The target is the MGS-like domain of the carbamoyl phosphate synthase large chain from Listeria monocytogenes serotype 4b.

Target sequence: TTMHDYGTVLLTVADRDKEEAVELAKRFNRIGFTIMATKGTASTLEEANIPVSQVKKIGENQETLIDYIRNGQVTLVVNTLTTGKRPERDGFQIRRESVENGIPVCTSLDTAEAILRVLESRSFELESMNASEVKQPKARV

Starting minibinder: MEKKLYLIRVNGLPFLFAAKELTFEEAKEVVKEDFGYEVNEDDLLEVEEIDGSEETIFNAKVEVQ

Predicted structure:
Amino acid sequence: TTMHDYGTVLLTVADRDKEEAVELAKRFNRIGFTIMATKGTASTLEEANIPVSQVKKIGENQETLIDYIRNGQVTLVVNTLTTGKRPERDGFQIRRESVENGIPVCTSLDTAEAILRVLESRSFELESMNASEVKQPKARV
Amino acid sequence: MEKKLYLIRVNGLPFLFAAKELTFEEAKEVVKEDFGYEVNEDDLLEVEEIDGSEETIFNAKVEVQ
Repeated sequence: TTMHDYGTVLLTVADRDKEEAVELAKRFNRIGFTIMATKGTASTLEEANIPVSQVKKIGENQETLIDYIRNGQVTLVVNTLTTGKRPERDGFQIRRESVENGIPVCTSLDTAEAILRVLESRSFELESMNASEVKQPKARV
Repeated sequence: MEKKLYLIRVNGLPFLFAAKELTFEEAKEVVKEDFGYEVNEDDLLEVEEIDGSEETIFNAKVEVQ
């Protein structure tokens, strides 16, 4: 029912989650997502040689992650809570905007991994049935 | 045990959350704490475990008519 293009996952995770996010990003990329991330997360992914596009935070003069969410350019959001002294103000805006635009949101890496397990299971099933190699034009978005 | 993927809907708005088990009360807490949505007595709250459909994950906003 789909092409193998899942669109773009937006990763913006707390510092404590960045190491695990690298492994998850590899898995997202492997099954067909392109990856977009905010500066700190993007830097971590770049250091691990994962293809990623950097997006600016809310309120910047250039295209922001909120604009990408509103325009349908993001199909999945992974945004984890920041520990420390900084308010989670931007995280709530991202989460609410995504939900209101019908974009799935993961607030923890456990949720992101659960999604990956579901999607990876489907990808394995498709490969097993791929004797005829039929490409279908139905795509998400 | 391994965490399961749940779909929480509040008046049709979808929220995804992984947990070993997710009760109705825990779902309300998740929506409030993680997303800032208050679930009121007049709201329709639904909780469903998702077990294998990408369509469910990505088309959660689409209420099939």

None of these binders has been made or tested, so every structure and effect on binding is a prediction.

## F15M

Can methionine stand in for the binder's F15, which rests on target V99 from the second strand? The variant scores level with the starting design, which remains the current lead. M15 only grazes V99, and binder A18 and I57 lose their packing against target D110 and I115, so these contacts seem to have some give.

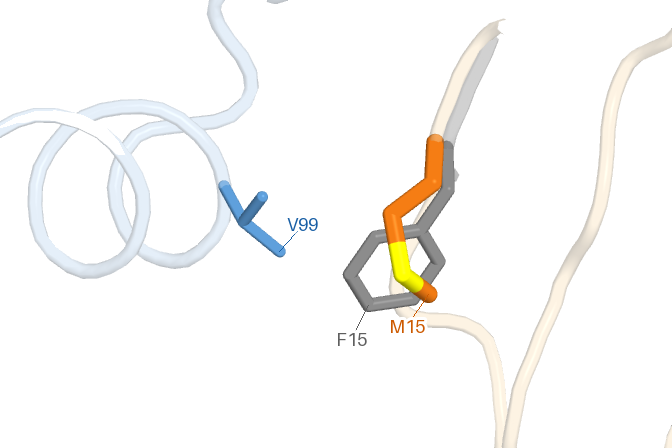
F15M beside target V99, with the old side chain gray, the new one orange and the target blue. Dashes in these pictures mark polar contacts in a single prediction; the description keeps to bonds found in a majority of the models.

## K3W

What if tryptophan replaces the binder's loop residue K3, which forms a salt bridge with target D110 and a backbone hydrogen bond to R117? The replacement is expected to hurt. No reliable complex emerges, but losing the positive charge opposite D110 is a plausible cause.

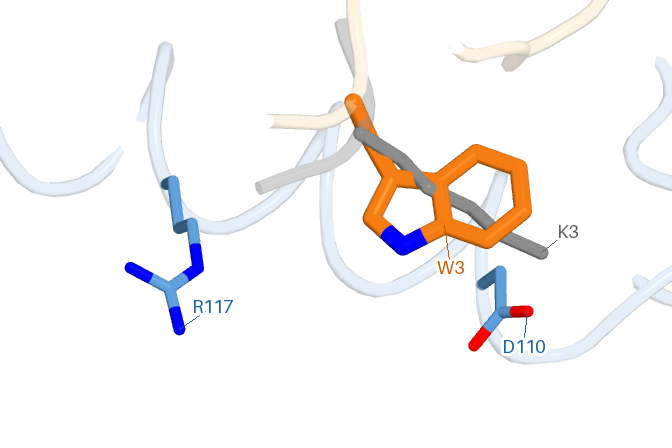
K3W with target D110 and R117.

## K3Y, L16N and E55Q

Binder K3 pairs with target D110, L16 lies against I115, and E55 in the second helix has no lasting partner. How do tyrosine, asparagine and glutamine fare in their places? Together they score below the current lead, and the binder's placement becomes uncertain. The missing lysine is again a suspect, though the effects cannot be separated.

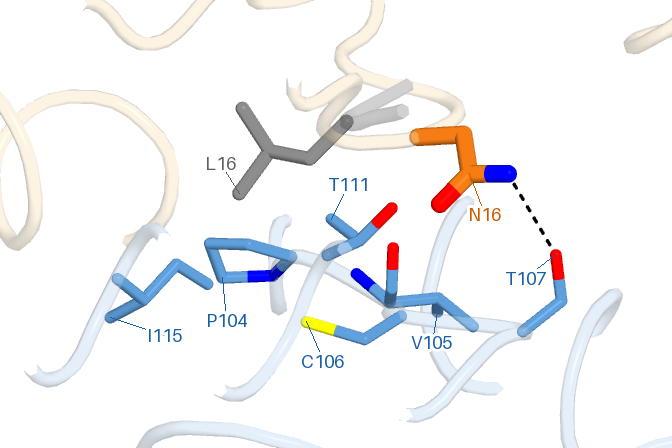
L16N near target P104, T111 and I115.

## F15Y, A18I and F35R

What comes of changing binder F15, which touches target V99, along with A18, which meets D110 and T111, and the first helix's F35, nestled among R95, V99, V105 and T107? The combination is computed to be strongly unfavorable and gives no dependable structure. Arginine may be ill suited to a largely nonpolar site beside R95, and isoleucine may crowd alanine's spot.

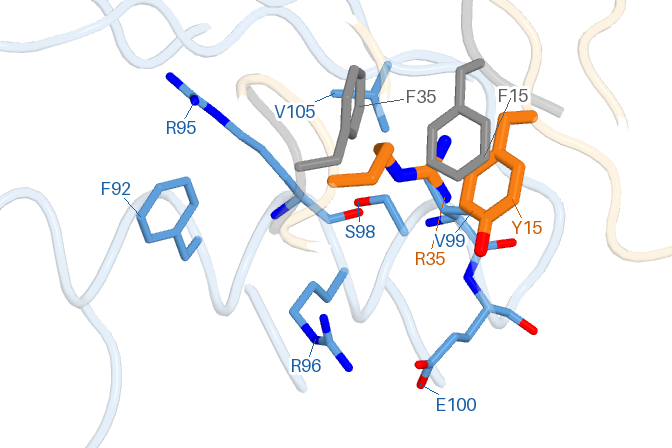
F35R and F15Y laid onto the earlier pose, near target R95, R96, V99 and V105.

## D51Q

Does neutralizing D51, a binder loop residue with no steady hold on the target, matter? The variant scores about the same and is set aside. Glutamine finds no partner either, which probably explains the indifference.

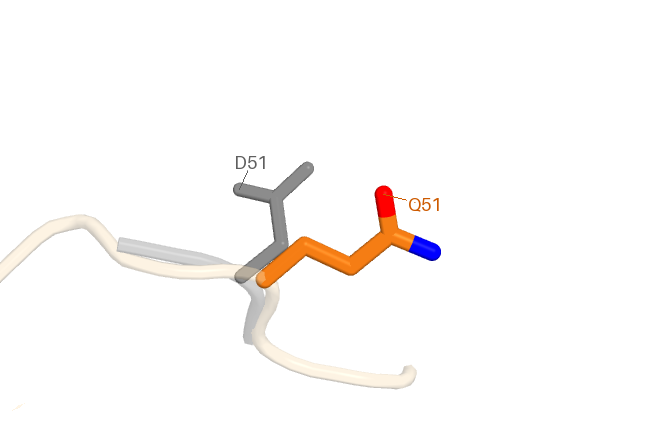
D51Q, with no target residue close enough to draw.

## P14N

The binder's P14, in the second strand, just brushes target V99. What does asparagine do here? It is expected to help, and this variant becomes the current lead.

N14 still hardly reaches V99, but binder L13 now touches target E100 and binder E33 forms a salt bridge with R86, while binder G36 loses its backbone hydrogen bond to R96. Proline restricts the backbone and lacks an amide hydrogen, so removing it may let the strand settle.

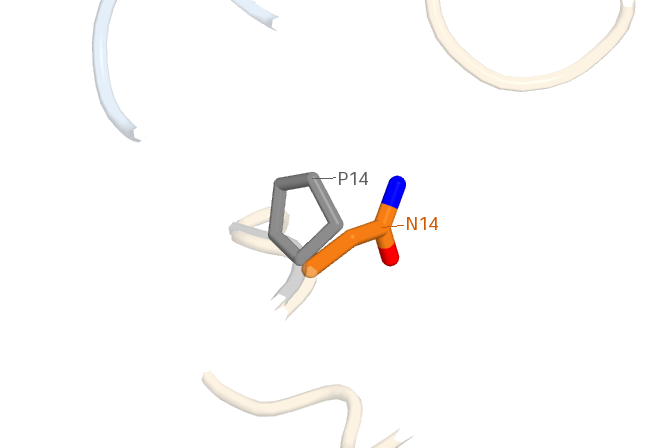
P14N, with no target residue in drawing range.

## K20Y

What about tyrosine at K20, a binder loop position without a regular target contact? The variant scores above the current lead and takes its place, carrying N14 along. Y20 has no steady contact either, and the new salt bridge to target R86 disappears, so the contacts do not explain the gain.

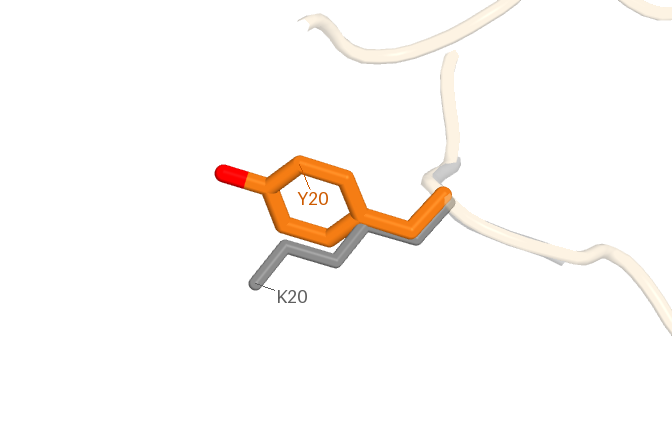
K20Y, with no target residue near enough to show.

## E63L

Can leucine replace E63, a loop residue near the binder's end that holds nothing on the target? This is computed to be unfavorable. L63 is just as unengaged. Exposing a greasy side chain in place of a charge might be costly, but the interface offers no explanation.

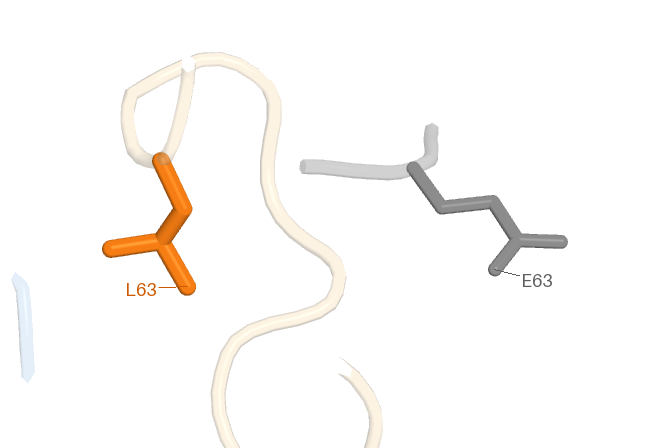
E63L, with the old binder laid onto the new pose.

## F17L, E33G and K61W

Binder F17 skims target T107 and T111, binder E33 skims F92, and the loop residue K61 has no steady partner at this stage. What happens when all three change? The variant scores far below the current lead.

W61 settles against target I103 and P104, but the binder shifts, and its L13, I57 and F58 lose contact with E100, I115 and Y6, respectively. Tryptophan may pull it out of position, or glycine may loosen the first helix.

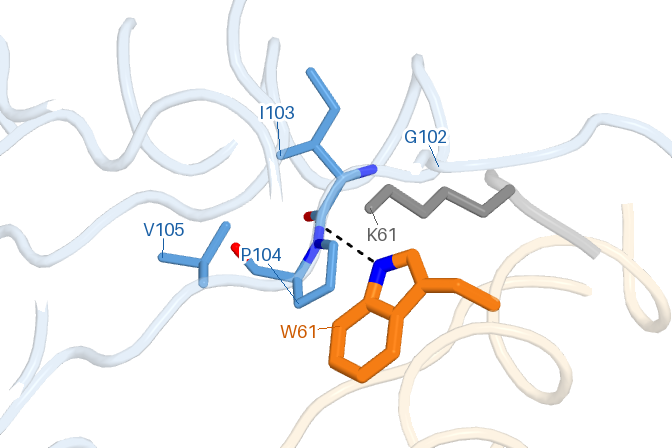
K61W near target I103 and P104, with the old binder laid onto the new pose.

## A18T, E54I and I57Y

Binder A18 sits against target D110 and T111. In the second helix, E54 hydrogen-bonds to target Y6 and touches L119 and R122, while I57 covers I115 and V118. How does replacing this trio play out? It is expected to hurt badly.

T18 adds a hydrogen bond to T111, but I54 touches only V118 and Y57 has no lasting contact. The binder moves, losing its E2 salt bridge to target R117 and its K3 packing against D110. These losses probably outweigh the added bond.

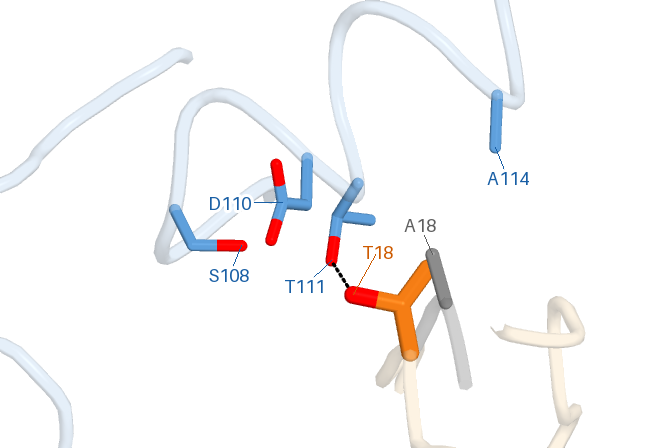
A18T among target S108, D110, T111 and A114.

## L13M

Is methionine interchangeable with the binder's L13, which leans on target V99 and E100 from the second strand? The replacement is computed to be highly unfavorable. M13 keeps V99 but loses E100, and binder Y37 lets go of R96 and E100, hydrogen bond included. Leucine's branched shape may support this whole corner of the interface.

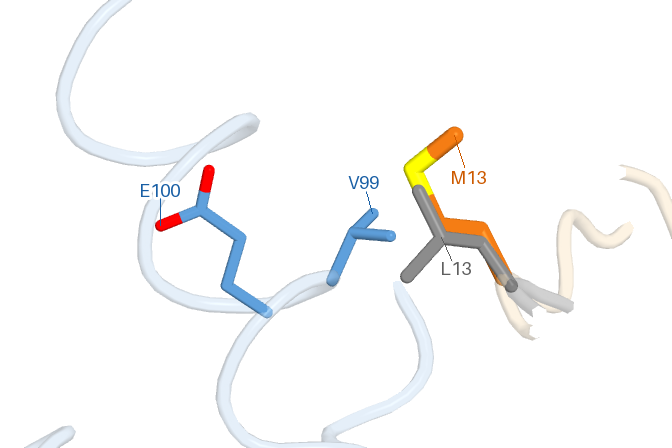
L13M beside target V99 and E100.

## L16R, D51Q and G52H

Binder L16 touches target I115, D51 is unpartnered, and the loop backbone at G52 hydrogen-bonds to R122. What do arginine, glutamine and histidine bring? The set is computed to be favorable, and all three join the current lead.

R16 lies against target P104, perhaps using the nonpolar stretch of its side chain. Q51 brushes V118, while H52 lightly touches V118, S121 and R122 without the old hydrogen bond. D51Q alone made little difference earlier, which points toward the other replacements without singling out either.

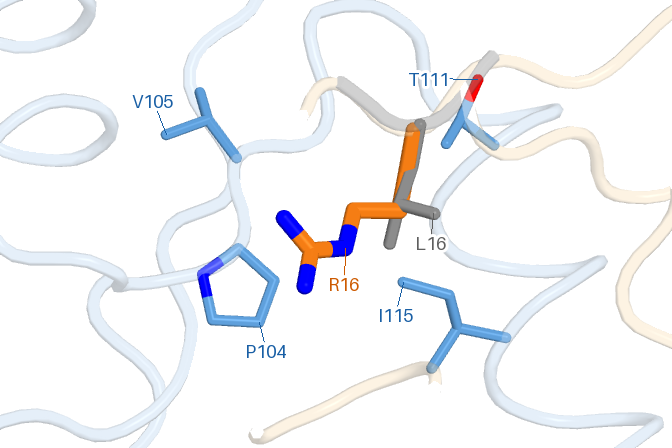
L16R with target P104, V105, T111 and I115.

## H52G, E54P and E63L

Binder H52 grazes the target around R122, E54 bonds to Y6 and rests on Y6 and R122, and E63 remains free. Where does changing them leave the design? It scores far below the current lead. G52 just reaches V118, P54 meets L119 and R122 but abandons Y6, and binder L13 slips off E100. The lost hydrogen bond may be part of the cost.

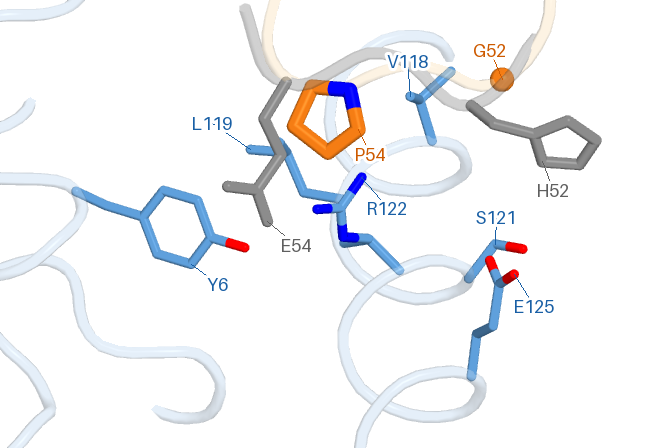
E54P and H52G near target Y6, V118, L119 and R122.

## E54P

What does proline do alone at binder E54, the partner of target Y6 and R122? It is expected to hurt. P54 again touches L119 and R122, and binder E55 gains a salt bridge to R122. That apparently cannot make up for losing Y6, or for proline's constraint on the helix.

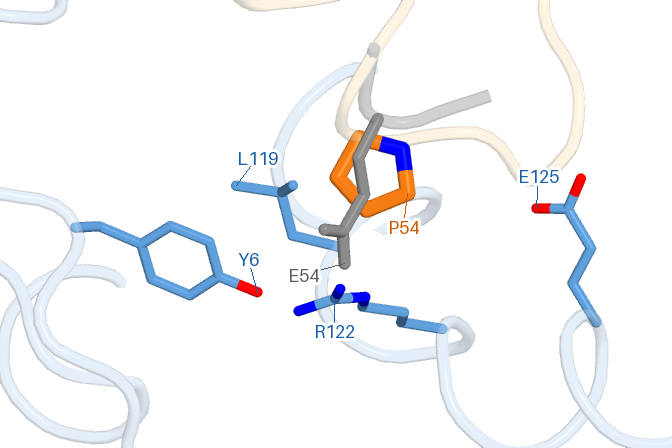
E54P with target Y6, L119, R122 and E125.

## F17Y

The binder's F17 makes only glancing contact with target T107 and T111. What does adding a hydroxyl change? The tyrosine variant scores below the current lead. Its contacts are just as faint and give no clear reason, though the hydroxyl may lack a partner.

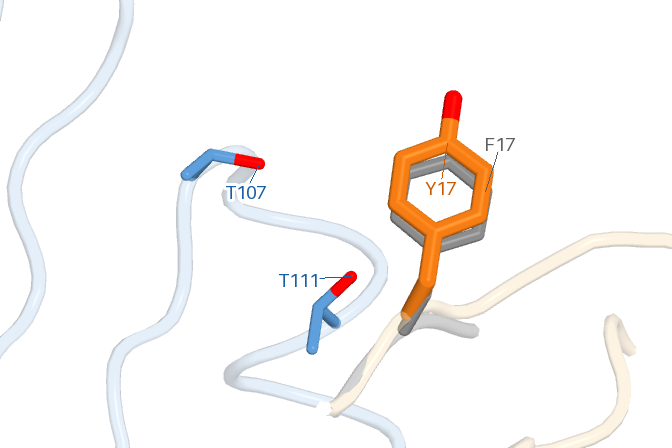
F17Y beside target T107 and T111.

## E63L in a new background

Binder E63 still has no stable target contact, so how does leucine fare with R16, Q51 and H52 in place? It is computed to be strongly unfavorable, and the complex can no longer be modelled reliably. This suggests that E63L also contributed to the drop when combined with H52G and E54P, for reasons the contacts do not reveal.

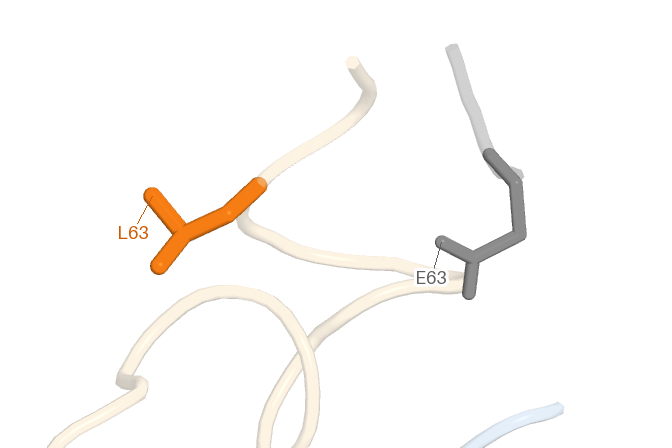
E63L laid onto the earlier design's pose.

## F17M, A18F and E33D

Binder F17 lightly touches target T107 and T111, A18 fits against D110 and T111 with a backbone hydrogen bond to the latter, and binder E33 grazes F92. How do methionine, phenylalanine and aspartate compare? Together they are expected to hurt severely, leaving no trustworthy pose. A ring may not fit where alanine sits, although that replacement is never tried alone.

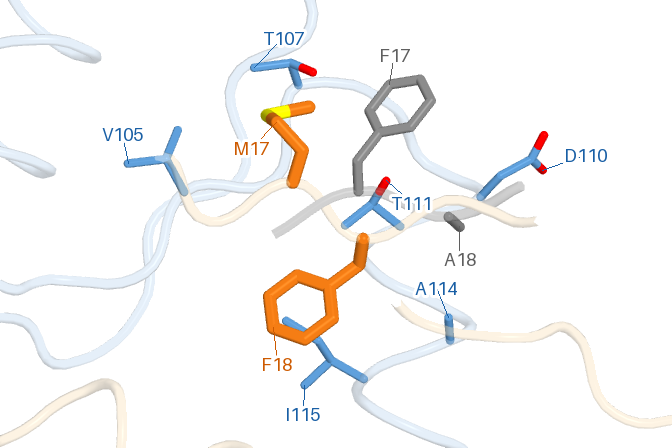
A18F and F17M laid onto the earlier pose, near target T107, D110, T111 and A114.

## What the predictions favor

The best design carries P14N, L16R, K20Y, D51Q and G52H. It scores far above the start, with a confidently predicted interface.

Final sequence: MEKKLYLIRVNGLNFRFAAYELTFEEAKEVVKEDFGYEVNEDDLLEVEEIQHSEETIFNAKVEVQ

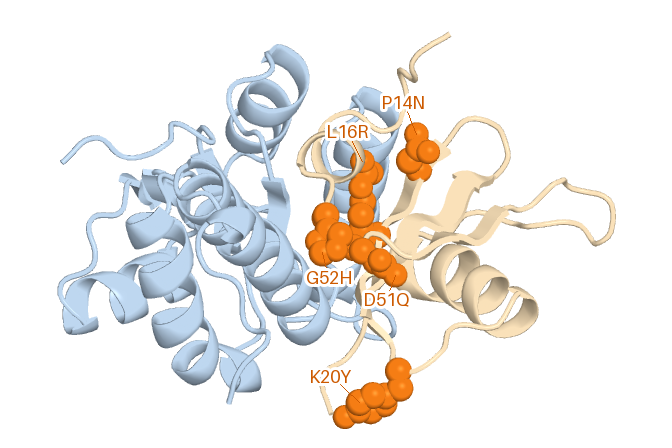
The final complex, with the target pale blue, the binder pale orange and side chains that differ from the start as orange spheres.

The predictions favor nonpolar side chains over the target's hydrophobic patches. Binder L13, F15 and F35 gather around target V99, while L5 and I57 cover I115 and its neighbors, and F58 meets target Y6, F33 and L119. Shape appears to matter, since methionine is tolerated at binder position 15 but costly at 13.

Polar contacts complete the modelled interface: binder E2 and K3 complement the charges of target R117 and D110, and binder D34, Y37 and E54 hydrogen-bond to T107, E100 and Y6. The predictions also prefer the binder's N14, Y20 and the combination of R16, Q51 and H52, although of these only R16 makes substantial contact.

They disfavor aromatics at binder position 3, tyrosine at 17, proline at 54 and leucine at 63. Every variant enlarging A18 also scores far lower, though always alongside other replacements, so a small side chain is the cautious choice there.